# Mutating a helical minibinder against HPr

The target is HPr, a bacterial phosphocarrier protein: MTERTVTVTNQAGIHTRPASIIVRTASNFEAEIIIQRGAYEINGKSVIGVMTLAAEQGVELTLRADGPDESEALAALADLFARGFGETAPDESSANDDS

The starting binder, 65 residues long, is: SSKWEKVREKLVKKIREVLEKHFGNRLSEEMFEEIAEDMLELFDEAKEKGVDPEEAKKGPIAMLQ

Predicted structure:
């Protein structure tokens, strides 16, 4: 069993699209995946579980993996968080330009 | 086929039932549509590959656990 702390870096947080990406990624691995926010633990392979985290930008989560591919699973999931799920945290000047 | 459409319709109802049970009045139609779209995409892709619809629904159902 291995665990690792990540932070939600994308501005929108874990809404439906990041939740889907997390679940699809986790489902590629045999390991059990648990995502913990404070006292709450959810199944990382469950869309409902991941969305229930309601994790906004800046929230810290603990990823736990237990299985034959646990290290690979944590590396893949941590990479998703590090990349902000492809939703780069745009600066506020860019948002003002759009409006 | 009617079998595929019948299973798809039941899957949509199942997705809505499970999401409403967990989110209640916090479930907007937009949230339901986004989640269901992802799940139904996986289901519909299996149809293009000739997978039996009862087998195809297992992936989306597992993600509702």
């Amino acid at each position: 069993m291995t665990e690792r702390t990540v932070t939600v870096t994308n501005q929108a947080g874990i809404h439906t699209r990041p939740a889907s990406i997390i679940v699809r990624t986790a489902s590629n691995f045999e390991a059990e995946i648990i995502i913990q926010r404070g006292a709450y633990e959810i199944n990382g392979k469950s869309v409902i579980g991941v969305m229930t985290l309601a994790a906004e930008q800046g929230v810290e989560l603990t990823l736990r993996a237990d299985g034959p591919d646990e290290s690979e699973a944590l590396a893949a999931l941590a990479d998703l968080f590090a990349r902000g799920f492809g939703e780069t945290a745009p600066d506020e000047s860019s948002a003002n330009d759009d409006s | 086929s009617s079998k595929w459409e019948k299973v798809r319709e039941k899957l949509v109802k199942k997705i809505r039932e499970v999401l409403e049970k967990h989110f209640g009045n916090r479930l907007s139609e937009e949230m339901f549509e986004e989640i269901a779209e992802d799940m139904l995409e996986l289901f519909d892709e299996a149809k293009e590959k000739g997978v039996d619809p009862e087998e195809a629904k297992k992936g989306p159902i597992a993600m509702l656990q």

The site on HPr is mostly helical. One stretch presents T16, R17, S20, I21, V23, R24 and S27, and another presents the hydrophobic V47, I48 and M51, just after the loop residues K45 and S46. Binder helix 1 lies against target I48, helix 2 crosses T16 and S20, and helix 3 reaches V23, R24 and V47.

All structures and outcomes here are predictions from a structural model, unverified by experiment. Each variant is compared with its parent, the best design up to that point, and mutations always refer to the binder.

## M63->H

From what the model says, M63->H likely has no real effect on binding. In helix 3, histidine rests against target V23 and R24 as methionine does, and keeps the backbone hydrogen bond to V47. Binder M39 loses touch with target V47, apparently at little cost. The parent stays.

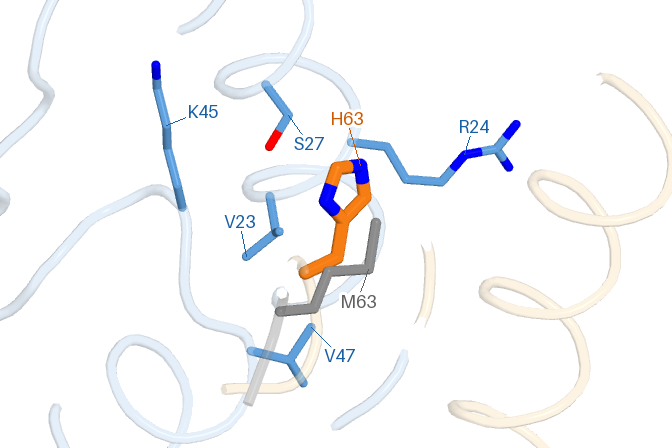
M63->H near target V23, R24 and V47, with the old side chain gray, the new one orange and target residues blue. The close-ups each come from a single predicted structure, whose polar contacts are dashed; the text counts only contacts that most of the models share.

## L64->V

L64->V is a probable improvement against HPr. The helix 3 leucine only grazes target I48, and valine grazes both V47 and I48. More changes elsewhere: binder D38 and L42 engage target R24 and binder M63 reaches S27, while binder F23 and M39 leave target I48 and V47, respectively. The smaller side chain may let the helices settle differently. This becomes the parent.

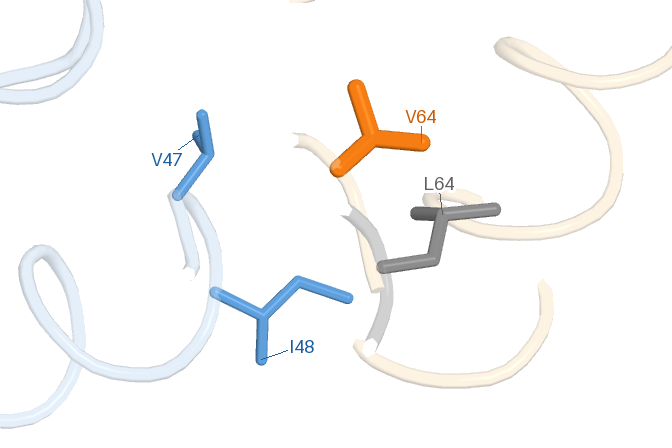
L64->V beside target V47 and I48.

## E34->Q + E41->D + L42->M

Compared with the parent, E34->Q + E41->D + L42->M gives looser predicted binding. All lie in helix 2. Q34 touches target T16 without the glutamate's hydrogen bond, the shorter D41 loses the salt bridge to R24, and M42 keeps the leucine's contact there. Target R24 also trades binder D38 for E45. The lost polar contacts are plausible culprits, and the variant is dropped.

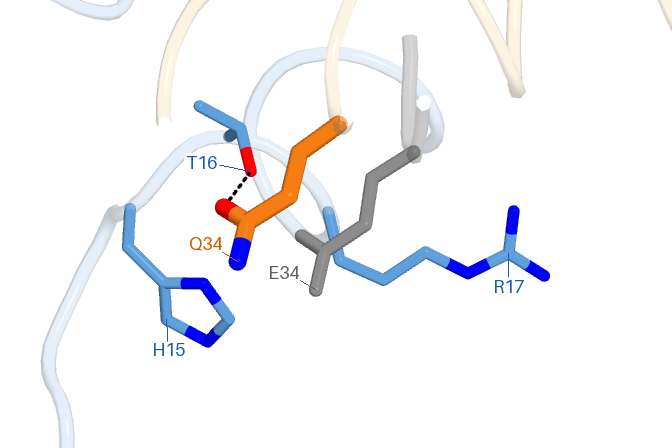
E34->Q near target H15, T16 and R17.

## E41->H + M63->L + V64->P

What E41->H + M63->L + V64->P produces is much weaker predicted binding, and the model cannot place the binder reliably. H41 removes the acid that pairs with target R24. Proline could distort helix 3 right beside the backbone bond from binder 63 to target V47. Neither explanation is tested alone, and the parent is retained.

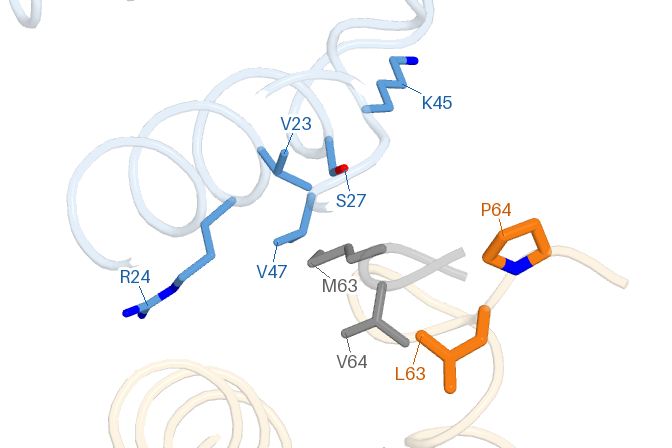
M63->L and V64->P laid onto the parent's pose, near target V23, S27 and V47.

## E34->L + I35->V + M63->R

The model suggests that E34->L + I35->V + M63->R diminishes binding. L34 lies on target T16 and R17 but cannot make the side-chain hydrogen bond, and V35 keeps V47 while losing T16. R63 gains a hydrogen bond to target S27 but brings its positive charge close to K45, a repulsion that may offset the gain. These mutations are set aside.

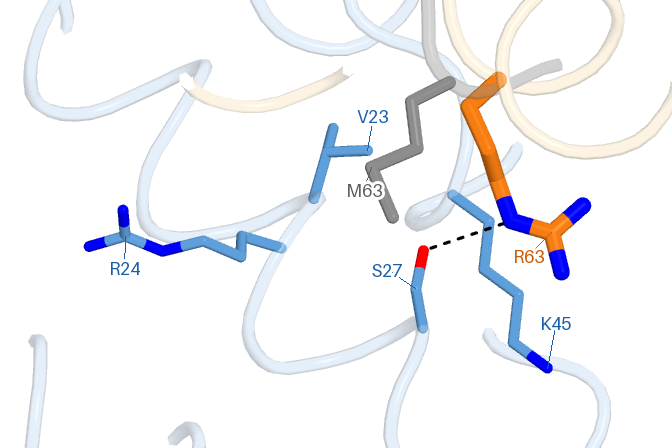
M63->R among target V23, R24, S27 and K45.

## N25->G

N25->G is probably a wash for binding. Neither residue makes a lasting contact with HPr from this binder loop, which seems to accommodate glycine without consequence. The parent keeps N25.

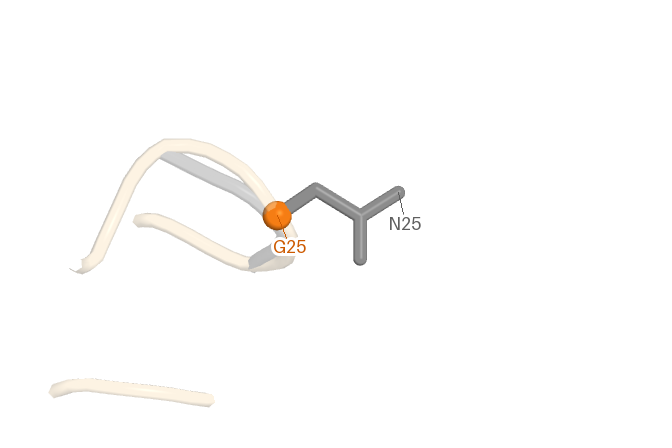
N25->G, with no target residue close enough to draw.

## D38->R + A62->F + M63->R

Against the parent, D38->R + A62->F + M63->R is predicted to bind far more loosely, with no dependable placement on HPr. Binder D38 bridges target R17 and R24 in the parent, so arginine puts like charge between them. F62 and R63 add bulk and more positive charge near target K45. Repulsion is a reasonable guess, and the variant is discarded.

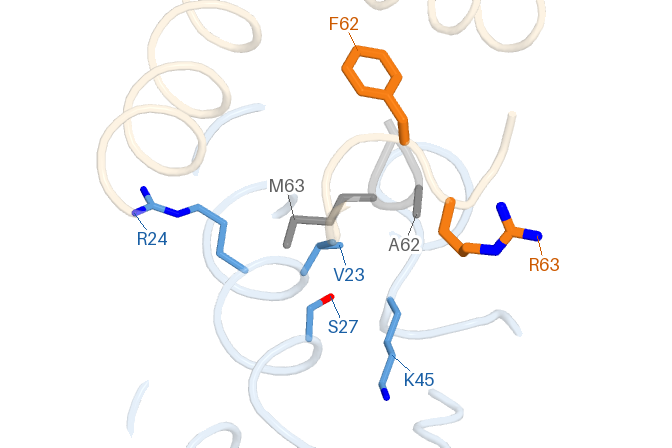
A62->F and M63->R laid onto the parent's pose, near target V23, R24, S27 and K45.

## V18->H + E34->M + A62->D

V18->H + E34->M + A62->D yields weaker binding in the model. Binder positions 18 and 62 still only brush target I48 and K45, respectively, so the new acid finds no salt bridge. M34 trades the hydrogen bond to target T16 for packing on T16 and R17, much as leucine does. Binder M31 and M63 also lose target T16 and S27, respectively. The parent stands.

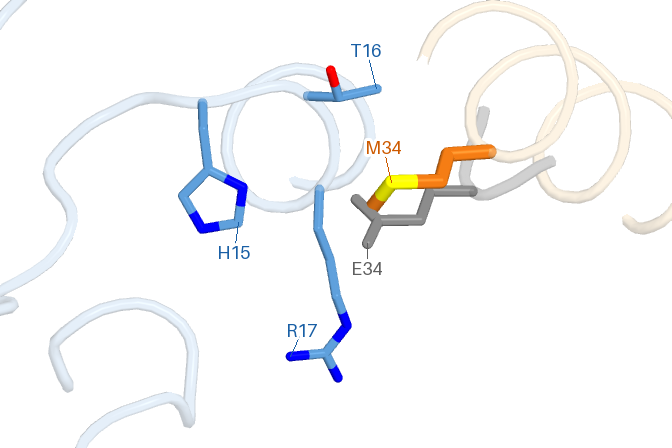
E34->M near target H15, T16 and R17.

## F23->L + D38->V

By the model's account, F23->L + D38->V likely leaves binding unchanged. In helix 1, L23 sits on target I48 where phenylalanine sits on M51. V38 gives up the salt bridges to target R17 and R24 but still lies against S20 and R24. Packing may be enough at this position, although the two mutations could offset each other. Neither is adopted here.

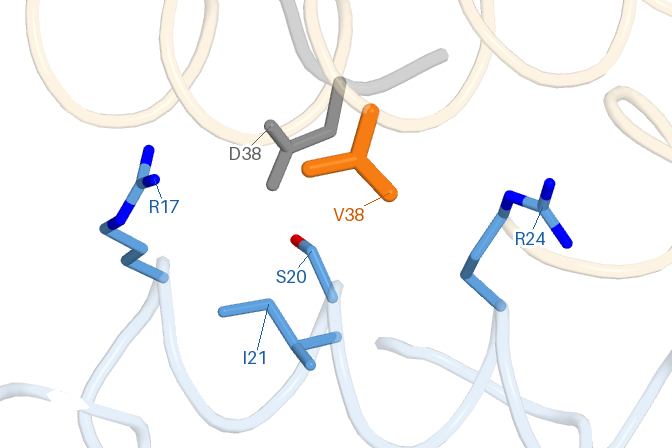
D38->V among target R17, S20, I21 and R24.

## V18->I + E34->D + I35->V

V18->I + E34->D + I35->V is a probable gain against HPr. I18 still skims target I48, D34 keeps its charge but only brushes T16, and V35 holds V47 while releasing T16. Target R24 switches its salt bridge from binder D38 to E45. These contacts do not explain the gain, though they show that the hydrogen bond to T16 is dispensable. All three mutations carry forward.

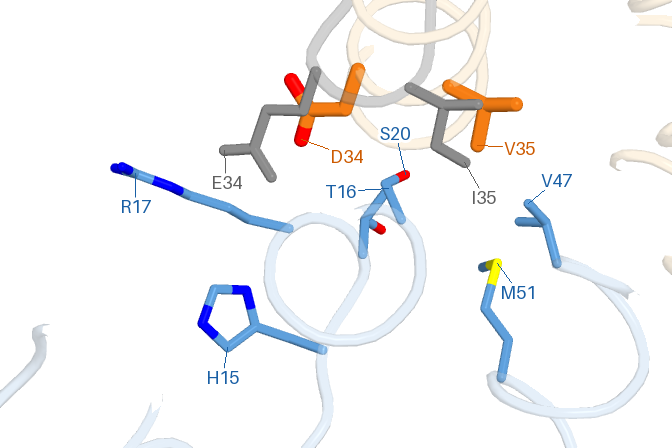
E34->D and I35->V near target T16, R17, V47 and M51.

## F23->W + D34->H

Relative to the parent, F23->W + D34->H gives much looser predicted binding. Yet W23 spans target I48 and M51, and H34 packs against T16 and hydrogen-bonds to it, so the added contacts do not account for the result. Tryptophan may be too bulky, or the acid near target R17 may be missed. The parent stays.

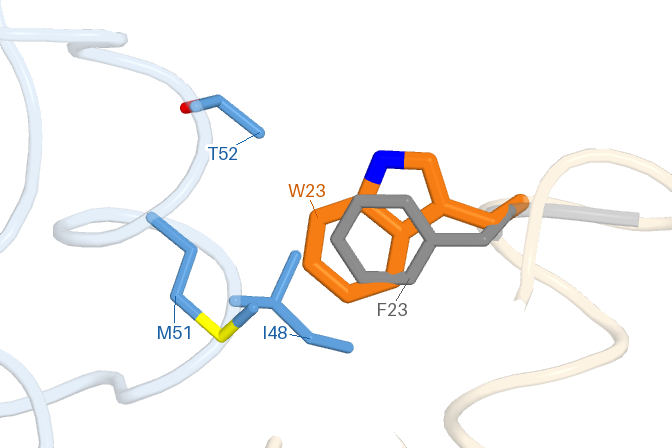
F23->W beside target I48, M51 and T52.

## D38->V + L42->V

What D38->V + L42->V gives is tighter predicted binding. V38 exchanges a hydrogen bond to target S20 for packing across S20, I21 and R24, and V42 stays on R24. Binder D34 and E37 now form salt bridges with target R17, while binder E45 releases R24. The inferred fit is a nonpolar patch against I21 and the stalk of R24, with acids alongside. Both valines enter the parent.

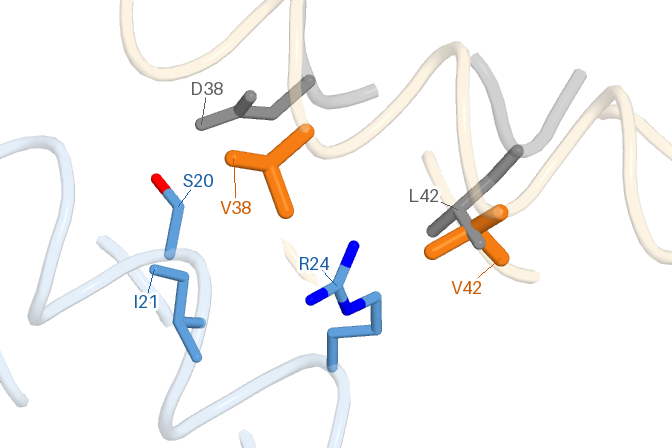
D38->V and L42->V against target S20, I21 and R24.

## F23->L + D34->F

As the model has it, F23->L + D34->F likely weakens binding. L23 only grazes target M51. F34 covers target T16 and R17 but forfeits the aspartate's hydrogen bond and salt bridge. Binder L19 and Q65 also lose target I48 and S46, respectively. Each variant lacking an acid at binder 34 has fared worse, although always with other mutations present. This one is dropped too.

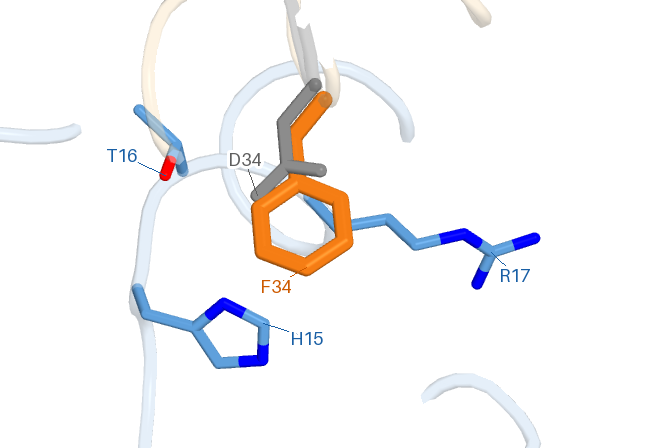
D34->F near target H15, T16 and R17.

## V7->F

V7->F probably makes no difference to binding. This helix 1 position has no sustained contact with HPr as either residue. The salt bridge from binder D34 to target R17 disappears at no evident cost, so that particular pairing seems not to be essential. The parent is unchanged.

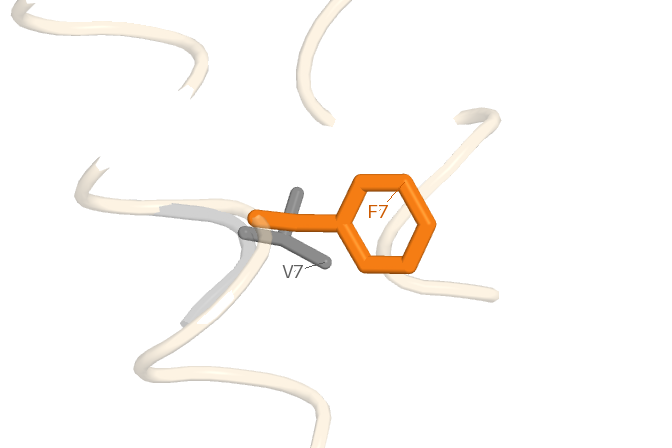
V7->F, with no target residue near enough to show.

## M39->E

Set beside the parent, M39->E is predicted to bind far more weakly, and no convincing complex emerges. The helix 2 methionine only lightly touches target S20 and V47, but glutamate would put a charge against that uncharged surface. The likely cost is burying it without a partner, which could also disturb the binder's own packing. M39 is kept.

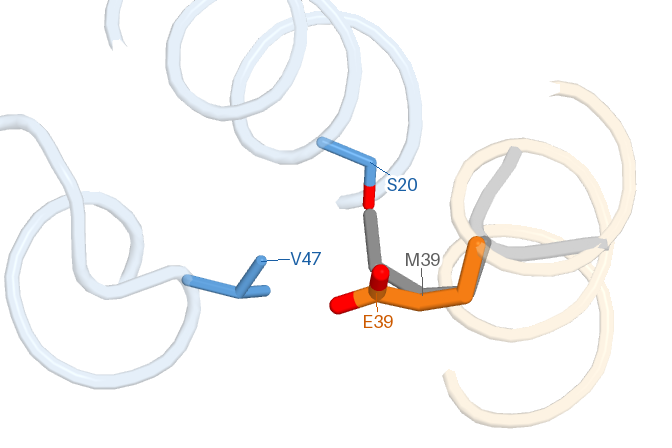
M39->E laid onto the parent's pose, beside target S20 and V47.

## S28->T + M39->F

S28->T + M39->F produces tighter binding in the model. Loop position 28 stays clear of HPr, while F39 turns a glancing contact into packing against target S20, V23 and V47. Binder V64 also settles onto target V47, and binder D34 loses its hydrogen bond to T16. The ring plausibly fills a hydrophobic space, though it is not tested alone. Both mutations carry forward.

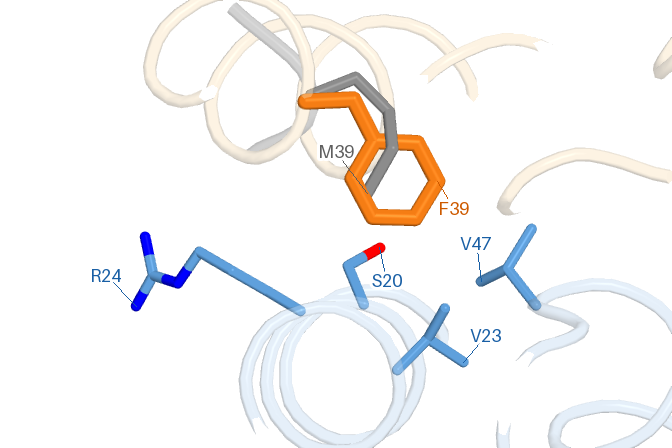
S28->T is accompanied by M39->F, shown here among target S20, V23, R24 and V47.

## F23->L + K47->R + V51->E

From the model's standpoint, F23->L + K47->R + V51->E likely enhances binding. L23 loosens the contact with target M51, and binder positions 47 (helix 2) and 51 (a loop) hold no contact with HPr before or after. Binder L19 and V35 also lose target I48 and V47, respectively. The contacts offer no explanation, and F23->L has now appeared in neutral, worse and better variants. All three mutations are kept.

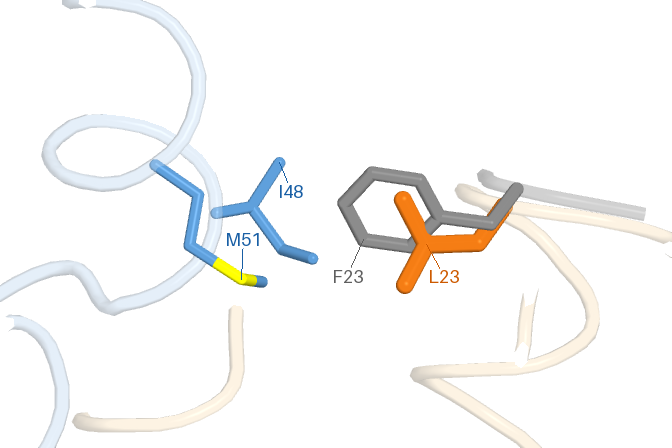
F23->L beside target I48 and M51.

## The final design and what HPr asks of a binder

That last variant is the best overall, with a confidently modelled interface and far better predicted binding than the start. It carries V18->I + F23->L + S28->T + E34->D + I35->V + D38->V + M39->F + L42->V + K47->R + V51->E + L64->V.

Its sequence is: SSKWEKVREKLVKKIREILEKHLGNRLTEEMFEDVAEVFLEVFDEAREKGEDPEEAKKGPIAMVQ

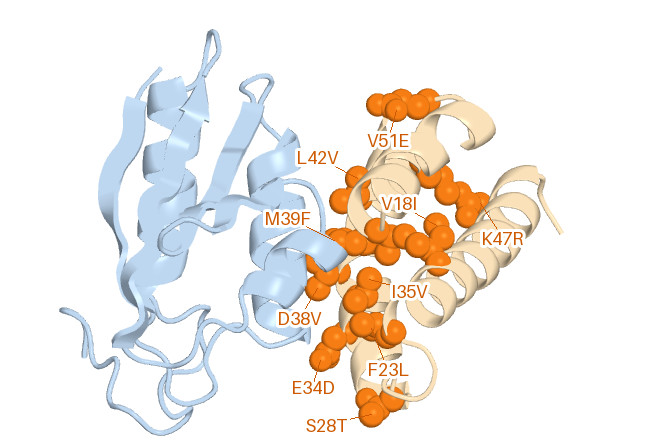
The final complex, with the target pale blue, the binder pale orange and side chains that differ from the start as orange spheres.

The predictions favor a nonpolar center on binder helix 2, flanked by acids. Valines at binder 38 and 42 cover target S20, I21 and R24 between them, and phenylalanine at 39 lies against target S20, V23 and V47. Binder D34 and E37 pair with target R17, and binder E41 is long enough to pair with target R24.

At the edges, binder H22 rests on target I48 and binder M31 on target T16. Binder 63, where methionine and histidine fare alike, packs against target V23 and makes a backbone hydrogen bond to V47. Valine is preferred to leucine at binder 64, and binder Q65 adds a backbone hydrogen bond to target S46.

The clearest thing to avoid is an acid at binder 39. Combined mutations also argue, less directly, against removing the acid at binder 34, shortening or replacing binder E41, placing positive charge opposite target R17, R24 or K45, and introducing tryptophan at binder 23 or proline at 64.